Substitutions in a minibinder against bacterial single-stranded DNA-binding protein

The target was bacterial single-stranded DNA-binding protein: MMARGVNKAILIGNLGNDPDMRYTASGAAVANISIATAESWRDKESGEQQERTEWHRVVAFGRLAEIMGEYLRKGSQVYIEGRIQTRKWQDKEGQDRYTTEIVANELQMLGGKGGSSANYDSAPQSQQSAPAPQAASSSAAAAPADDFDDDIPF

The starting binder was: PPFYFETLAEAEAAYSVMNARMKELERLYQATDGLDPAIRRAYIEYQEVFNDFIHAYFDVYEAQ

The predicted pose of the binder on its target:
Amino acid sequence: MMARGVNKAILIGNLGNDPDMRYTASGAAVANISIATAESWRDKESGEQQERTEWHRVVAFGRLAEIMGEYLRKGSQVYIEGRIQTRKWQDKEGQDRYTTEIVANELQMLGGKGGSSANYDSAPQSQQSAPAPQAASSSAAAAPADDFDDDIPF
Amino acid sequence: PPFYFETLAEAEAAYSVMNARMKELERLYQATDGLDPAIRRAYIEYQEVFNDFIHAYFDVYEAQ
């Protein structure tokens, strides 16, 4: 028997757009969000400050999707656990396309609404006054989701 | 292989079955706080199947 692997993604980042909410005819919710994770470092050869943002497509269903649609907005900071899935599909011209998504099974909202740890850290909005150094809030506001909404919202 | 539906009625019938299983797995996952390895694996793996299904569902839904 082949040994079992681990497929788990853990993300902390900020939404690039409001959740894209879709509903079945019976009213069940499906949510798609795009999460930005930013990194910065200094390039040893050039000495210049470098910055890179990775965008993650995250999908959720049912109750988790409803929570996302109700509480998350562009710029919301979240913790996500999920599983990486790449699906193959064909576009209208018969070309093979591959979409990699993170299928979420856990969500924690960061930034302090209702969070017990936020009380000892003083203001929940301290992260809002600090995010300027990561620049993600301004570039996240500008960058989103063109690929995400290109065809079917999924 | 991926799901395929010709009509919205077919997709809705499949959805009824798929969603019932998702709800049961979600219930078991919550009841065990995600700590039962077999239930956690079943729930997470089923979400992948459900994701494939939901793409096919919306293909038909939007084609009507």

All structures and changes in binding described here were computed, not measured.

The first mutant carried Q30Y in the binder's first helix, where Gln30 only grazed target Arg63. Its predicted grip was tighter than before, and it became the current lead. Tyr30 rested against Arg63, probably because a broad ring offers an arginine more surface than glutamine does.

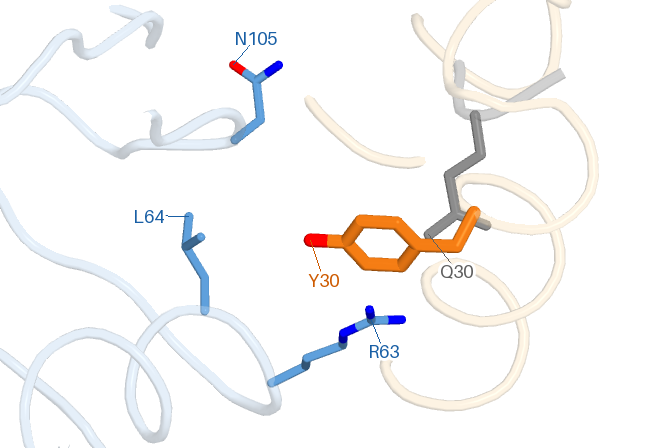
Q30Y near target Arg63, with the old side chain gray, the new one orange and target residues blue. Throughout, dashed lines are the polar contacts of just the one model drawn; some don't hold up in repeat predictions, and the text doesn't count them.

Q47L, in the second helix, replaced a glutamine that touched target Val103 and hydrogen-bonded to the backbone of target Ala104. Relative to the current lead, it was predicted to benefit binding, and it was kept. Leu47 lay against target Val103 and Asn105, suggesting that nonpolar packing on this strand was worth more than the hydrogen bond.

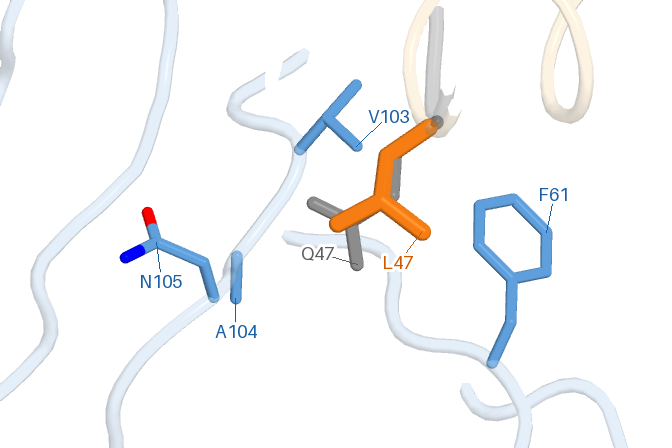
Q47L with target Val103, Ala104 and Asn105.

E12L/L47K changed first-helix Glu12, which brushed target Ala25, and Leu47, which lay on target Val103 and Asn105. The pair produced far looser predicted binding than the current lead and was dropped. No reliable bound arrangement emerged. Burying a lysine's charge may have been responsible, but neither substitution was tested alone.

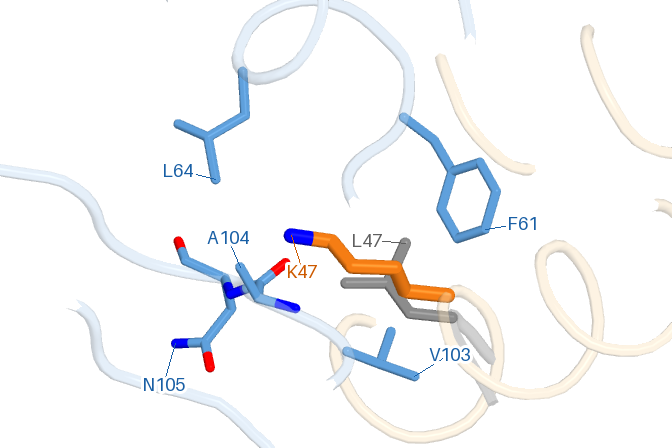
L47K laid onto the earlier design's pose, near target Phe61, Val103 and Asn105.

Y29V/E45D replaced first-helix Tyr29, hydrogen-bonded to target Asn105 and Glu106, and second-helix Glu45, which scarcely reached target Arg83. Versus the current lead, this mutant was predicted to be the weaker binder and was set aside. Asp45 formed a salt bridge with Arg83, but Val29 made no lasting contact, and binder Tyr30 left target Arg63. Losing Tyr29's reach was a plausible cause, though the substitutions were not separated.

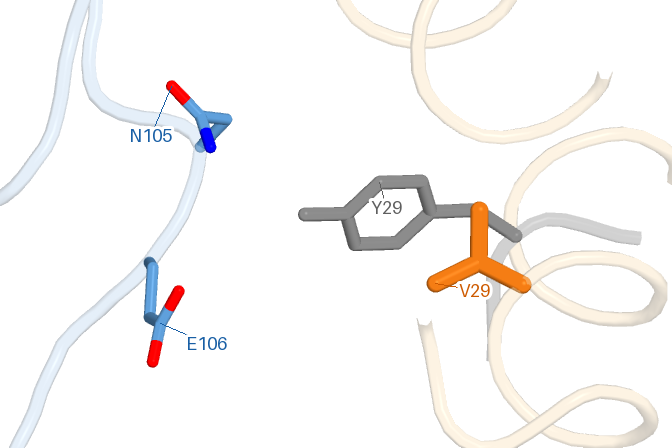
Y29V with target Asn105 and Glu106.

E48D shortened a second-helix glutamate that lay against target Arg83 and Gln85, salt-bridging the former. The modelled grip was no tighter or looser than before, so Glu48 stayed. Asp48 lost the packing on Arg83 but kept the salt bridge and a backbone hydrogen bond to Gln85, which apparently sufficed.

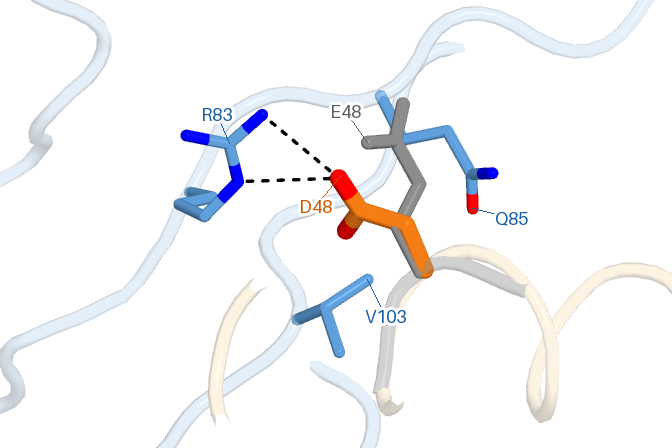
E48D with target Arg83 and Gln85.

F58E replaced a second-helix ring nestled among target Arg22, Tyr23, Thr24 and Val30. It was predicted to be highly detrimental to binding and was not kept. The mutant could not be placed with confidence. Even with Arg22 nearby, a carboxylate was presumably a poor replacement for a large nonpolar surface.

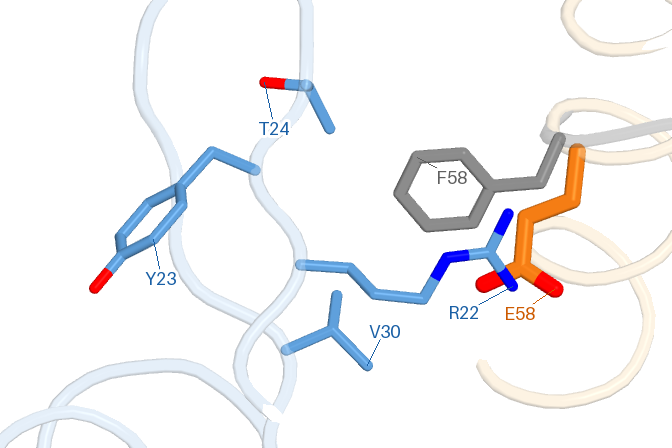
F58E laid onto the earlier design's pose, beside target Arg22, Tyr23, Thr24 and Val30.

N51S altered the middle of the second helix, where Asn51 touched target Phe61 and Val103 and hydrogen-bonded to target Gln85 and Glu101. It produced looser computed binding, and the current lead stood. Ser51 kept the Phe61 and Gln85 contacts but seemed too short to reach Glu101 or Val103.

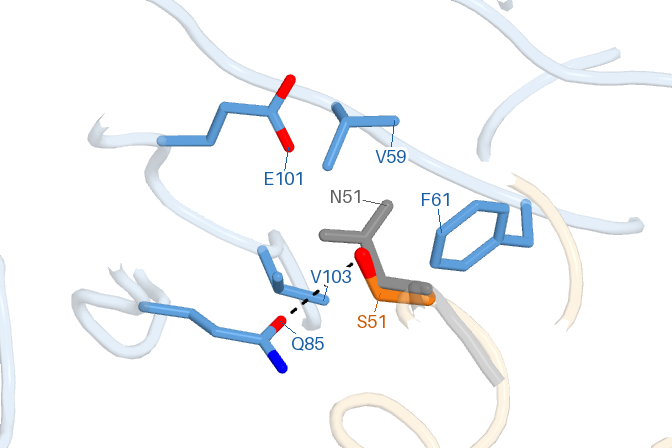
N51S with target Phe61, Gln85, Glu101 and Val103.

I44E put an acid where second-helix Ile44 leaned on target Arg83 and Asn105. The mutant was predicted to bind about as well as the current lead and was not adopted. Glu44 kept that packing and added a hydrogen bond to Asn105, a gain perhaps offset by binder Leu47 leaving target Val103.

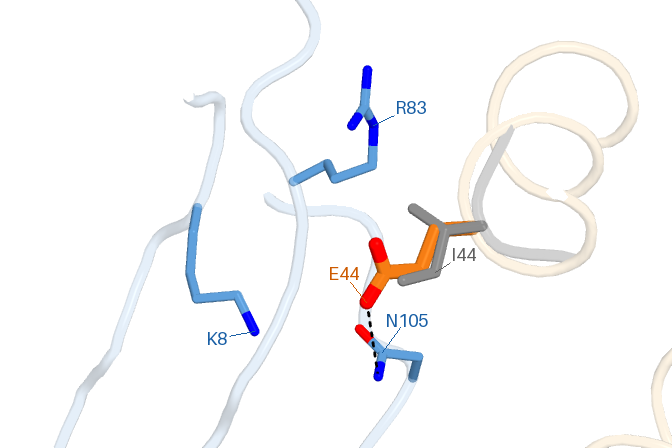
I44E with target Arg83 and Asn105.

N51L swapped the asparagine bonded to target Gln85 and Glu101 for a nonpolar residue of similar size. The predicted grip was far looser than before, so Asn51 remained. Leu51 touched target Val59, Phe61, Gln85 and Val103 but made no hydrogen bonds. It probably covered polar target groups without giving them a partner, which would explain why it fared worse than serine.

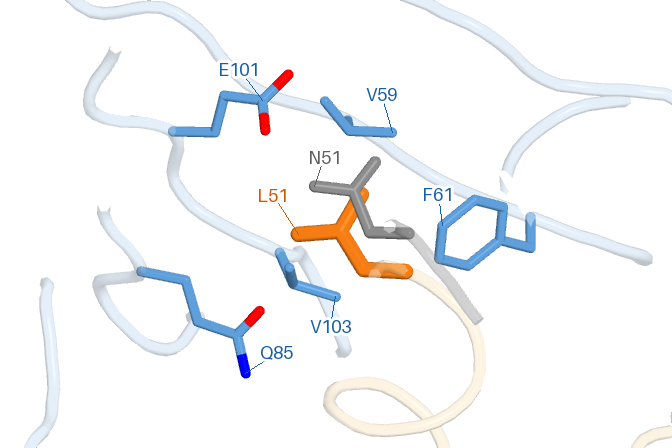
N51L with target Val59, Phe61, Gln85 and Glu101.

E48A/N51R replaced both Glu48, salt-bridged to target Arg83, and Asn51, bonded to target Gln85 and Glu101. The pair was computed to be detrimental relative to the current lead and was dropped. Ala48 retained only packing on Arg83. Arg51 formed a salt bridge with Glu101 and bonded to the Gln85 backbone, but sat close to target Arg87. That repulsion, the lost bridge to Arg83 or both may have been the cost.

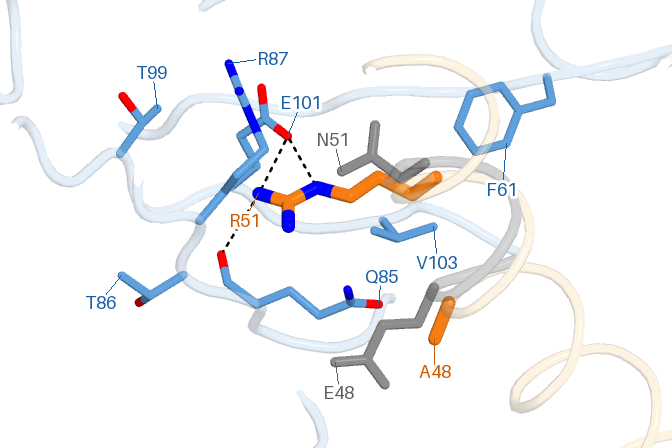
E48A/N51R with target Gln85, Arg87 and Glu101.

H55D changed a second-helix histidine that lay on target Arg87 and hydrogen-bonded to it and to target Glu101. It produced much looser predicted binding and was discarded. No dependable complex was obtained, but aspartate may have been too short to keep those contacts and been repelled by Glu101.

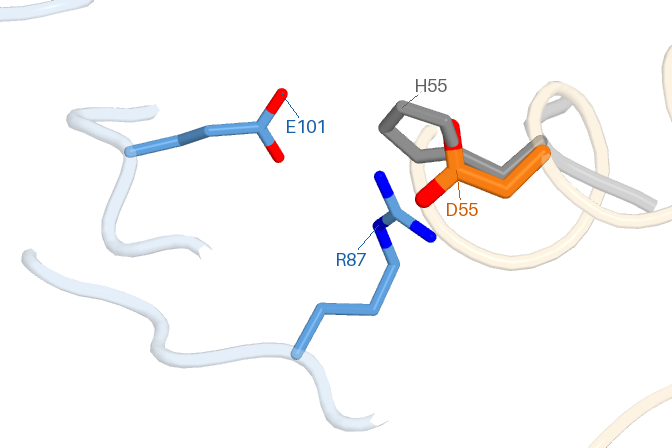
H55D laid onto the earlier design's pose, beside target Arg87 and Glu101.

I54F enlarged a second-helix residue resting on target Val30 and Phe61. The mutant was modelled as an equally good binder, and the current lead was retained. Phe54 also reached target Thr24, while binder Tyr15 lost its contact there, so one ring may simply have taken over from another.

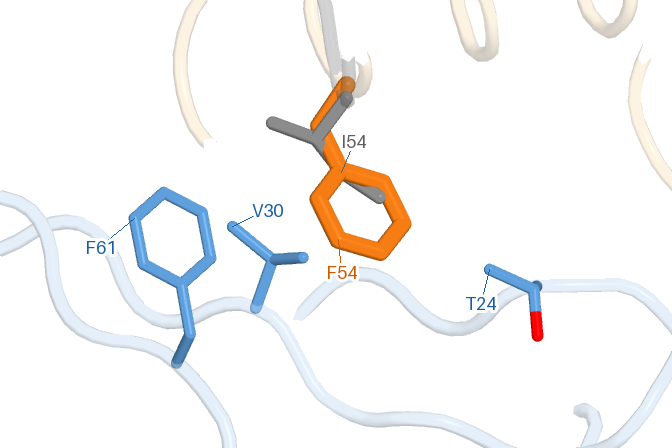
I54F with target Thr24, Val30 and Phe61, the old binder laid onto the new pose.

I44L rearranged the branching of the side chain lying on target Arg83 and Asn105. The expected grip was essentially unchanged, and Ile44 stayed. Leu44 touched the same residues, as glutamate had, which suggested a site tolerant of both shape and polarity.

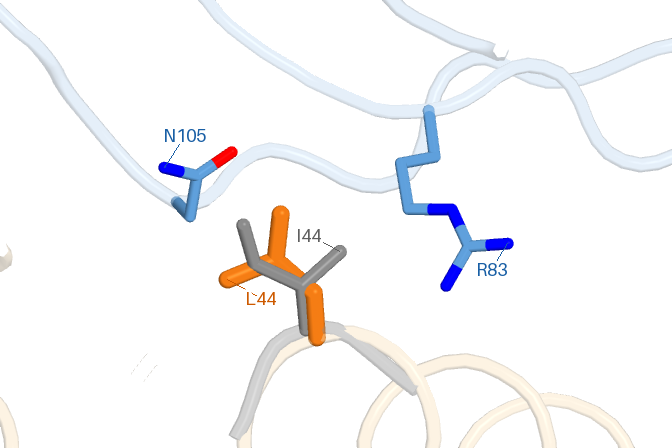
I44L with target Arg83 and Asn105.

E62Y, near the end of the second helix, replaced a glutamate salt-bridged to target Arg22. It was predicted to harm binding and was not carried forward. Tyr62 hardly met Arg22, so the charge pair was apparently lost with little packing in return.

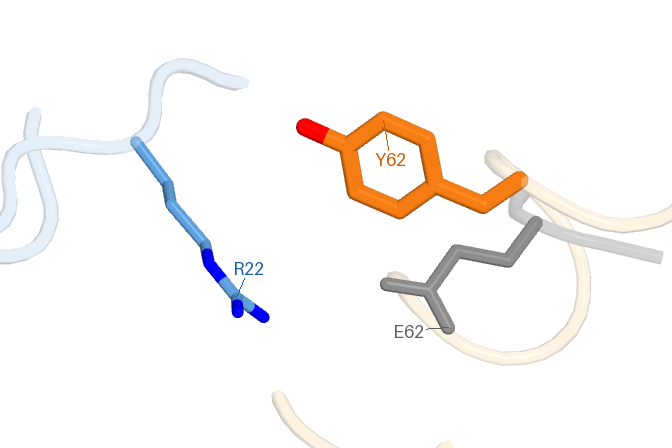
E62Y with target Arg22.

F58T put a small polar residue in place of the ring covering target Arg22, Tyr23, Thr24 and Val30. It produced far looser computed binding than the current lead, which stood. As with glutamate, no trustworthy placement was found. Threonine is uncharged, so loss of the ring's packing was the likeliest shared cause.

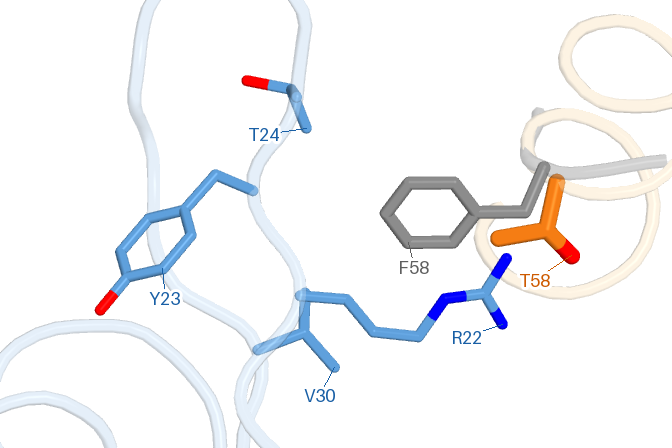
F58T laid onto the earlier design's pose, beside target Arg22, Tyr23, Thr24 and Val30.

Y15D/E48M replaced first-helix Tyr15, which lay on target Thr24 and Ala28, and Glu48, which engaged target Arg83 and Gln85. This mutant was predicted to be much the stronger binder and became the current lead. Asp15 hydrogen-bonded to target Thr24 and Ser26 and to the backbone of target Ala25 and Ser26, and binder Asn19 also gained bonds to Ser26. Met48 gave up the salt bridge but packed across target Arg83, Gln85 and Val103. A short carboxylate suits a loop's hydroxyls and backbone amides, and methionine offers flexible nonpolar reach, so either or both may have contributed.

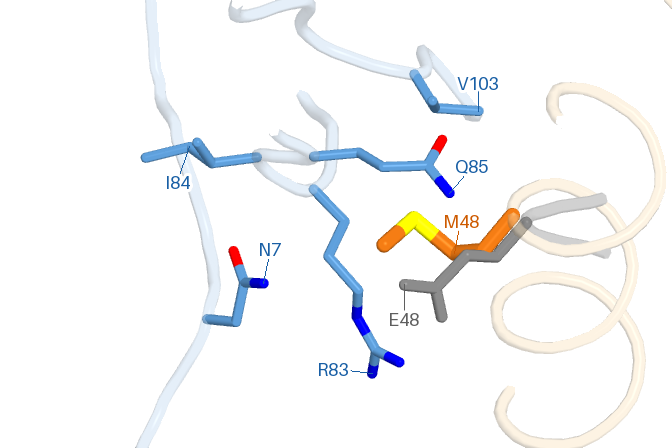
E48M with target Arg83, Gln85 and Val103.

L35T changed the loop between the binder's helices, where Leu35 had no consistent contact with the target. The predicted grip was neither tighter nor looser, and Leu35 was retained. Thr35 made no lasting contact either, which probably explained the indifference.

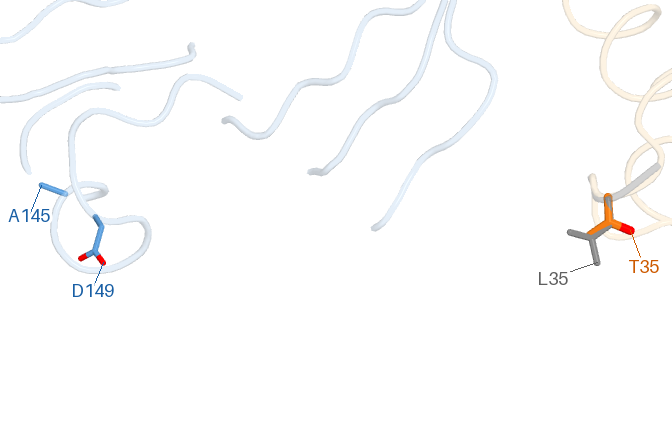
L35T with target Ala145 and Asp149.

L35H/Y57L altered the same loop residue along with second-helix Tyr57, which touched target Thr24 and hydrogen-bonded to the backbone of target Ala25. The pair was predicted to be neutral for binding and was not adopted. His35 found no steady partner, Leu57 kept only the Thr24 contact, and binder Phe58 gained packing on target Val30. The tyrosine's hydrogen bond appeared dispensable in this setting.

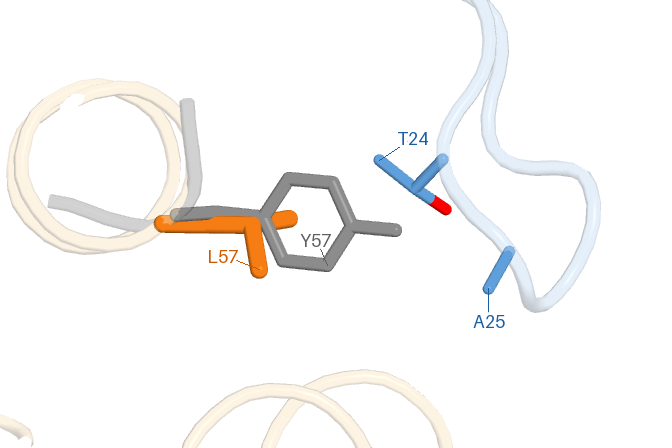
Y57L with target Thr24 and Ala25.

The best design overall carried Y15D/Q30Y/Q47L/E48M and was predicted to bind far better than the start, with a confidently modelled interface: PPFYFETLAEAEAADSVMNARMKELERLYYATDGLDPAIRRAYIEYLMVFNDFIHAYFDVYEAQ

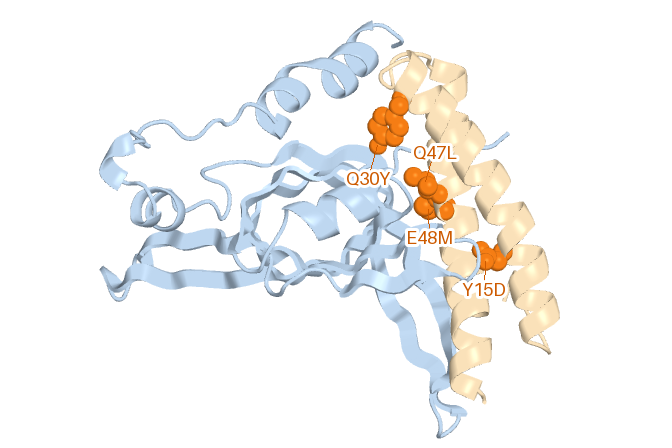
The final complex, with the target pale blue, the binder pale orange and side chains that differ from the start as orange spheres.

The predictions favored a binder whose second helix matched both the polar and nonpolar parts of the target's strands. Binder Asn51 and His55 supplied hydrogen bonds to the patch formed by target Gln85, Arg87 and Glu101, while a ring at binder position 58 and an acid at 62 engaged target Arg22. Leucine at 47 and tyrosine at 30 each helped when introduced alone. Binder Asp15, facing the target's Thr24 to Ser26 stretch, and binder Met48 were supported only as a pair, and the case for keeping Tyr29 also rested on a double mutant.

Binder positions 35, 44, 54 and 57 tolerated the substitutions tried, without predicted gain. The predictions argued most strongly against leucine at 51, aspartate at 55 and polar replacements for Phe58, and less certainly against a charge at 47. Extra packing was a poor guide when it came at the expense of the central hydrogen bonds.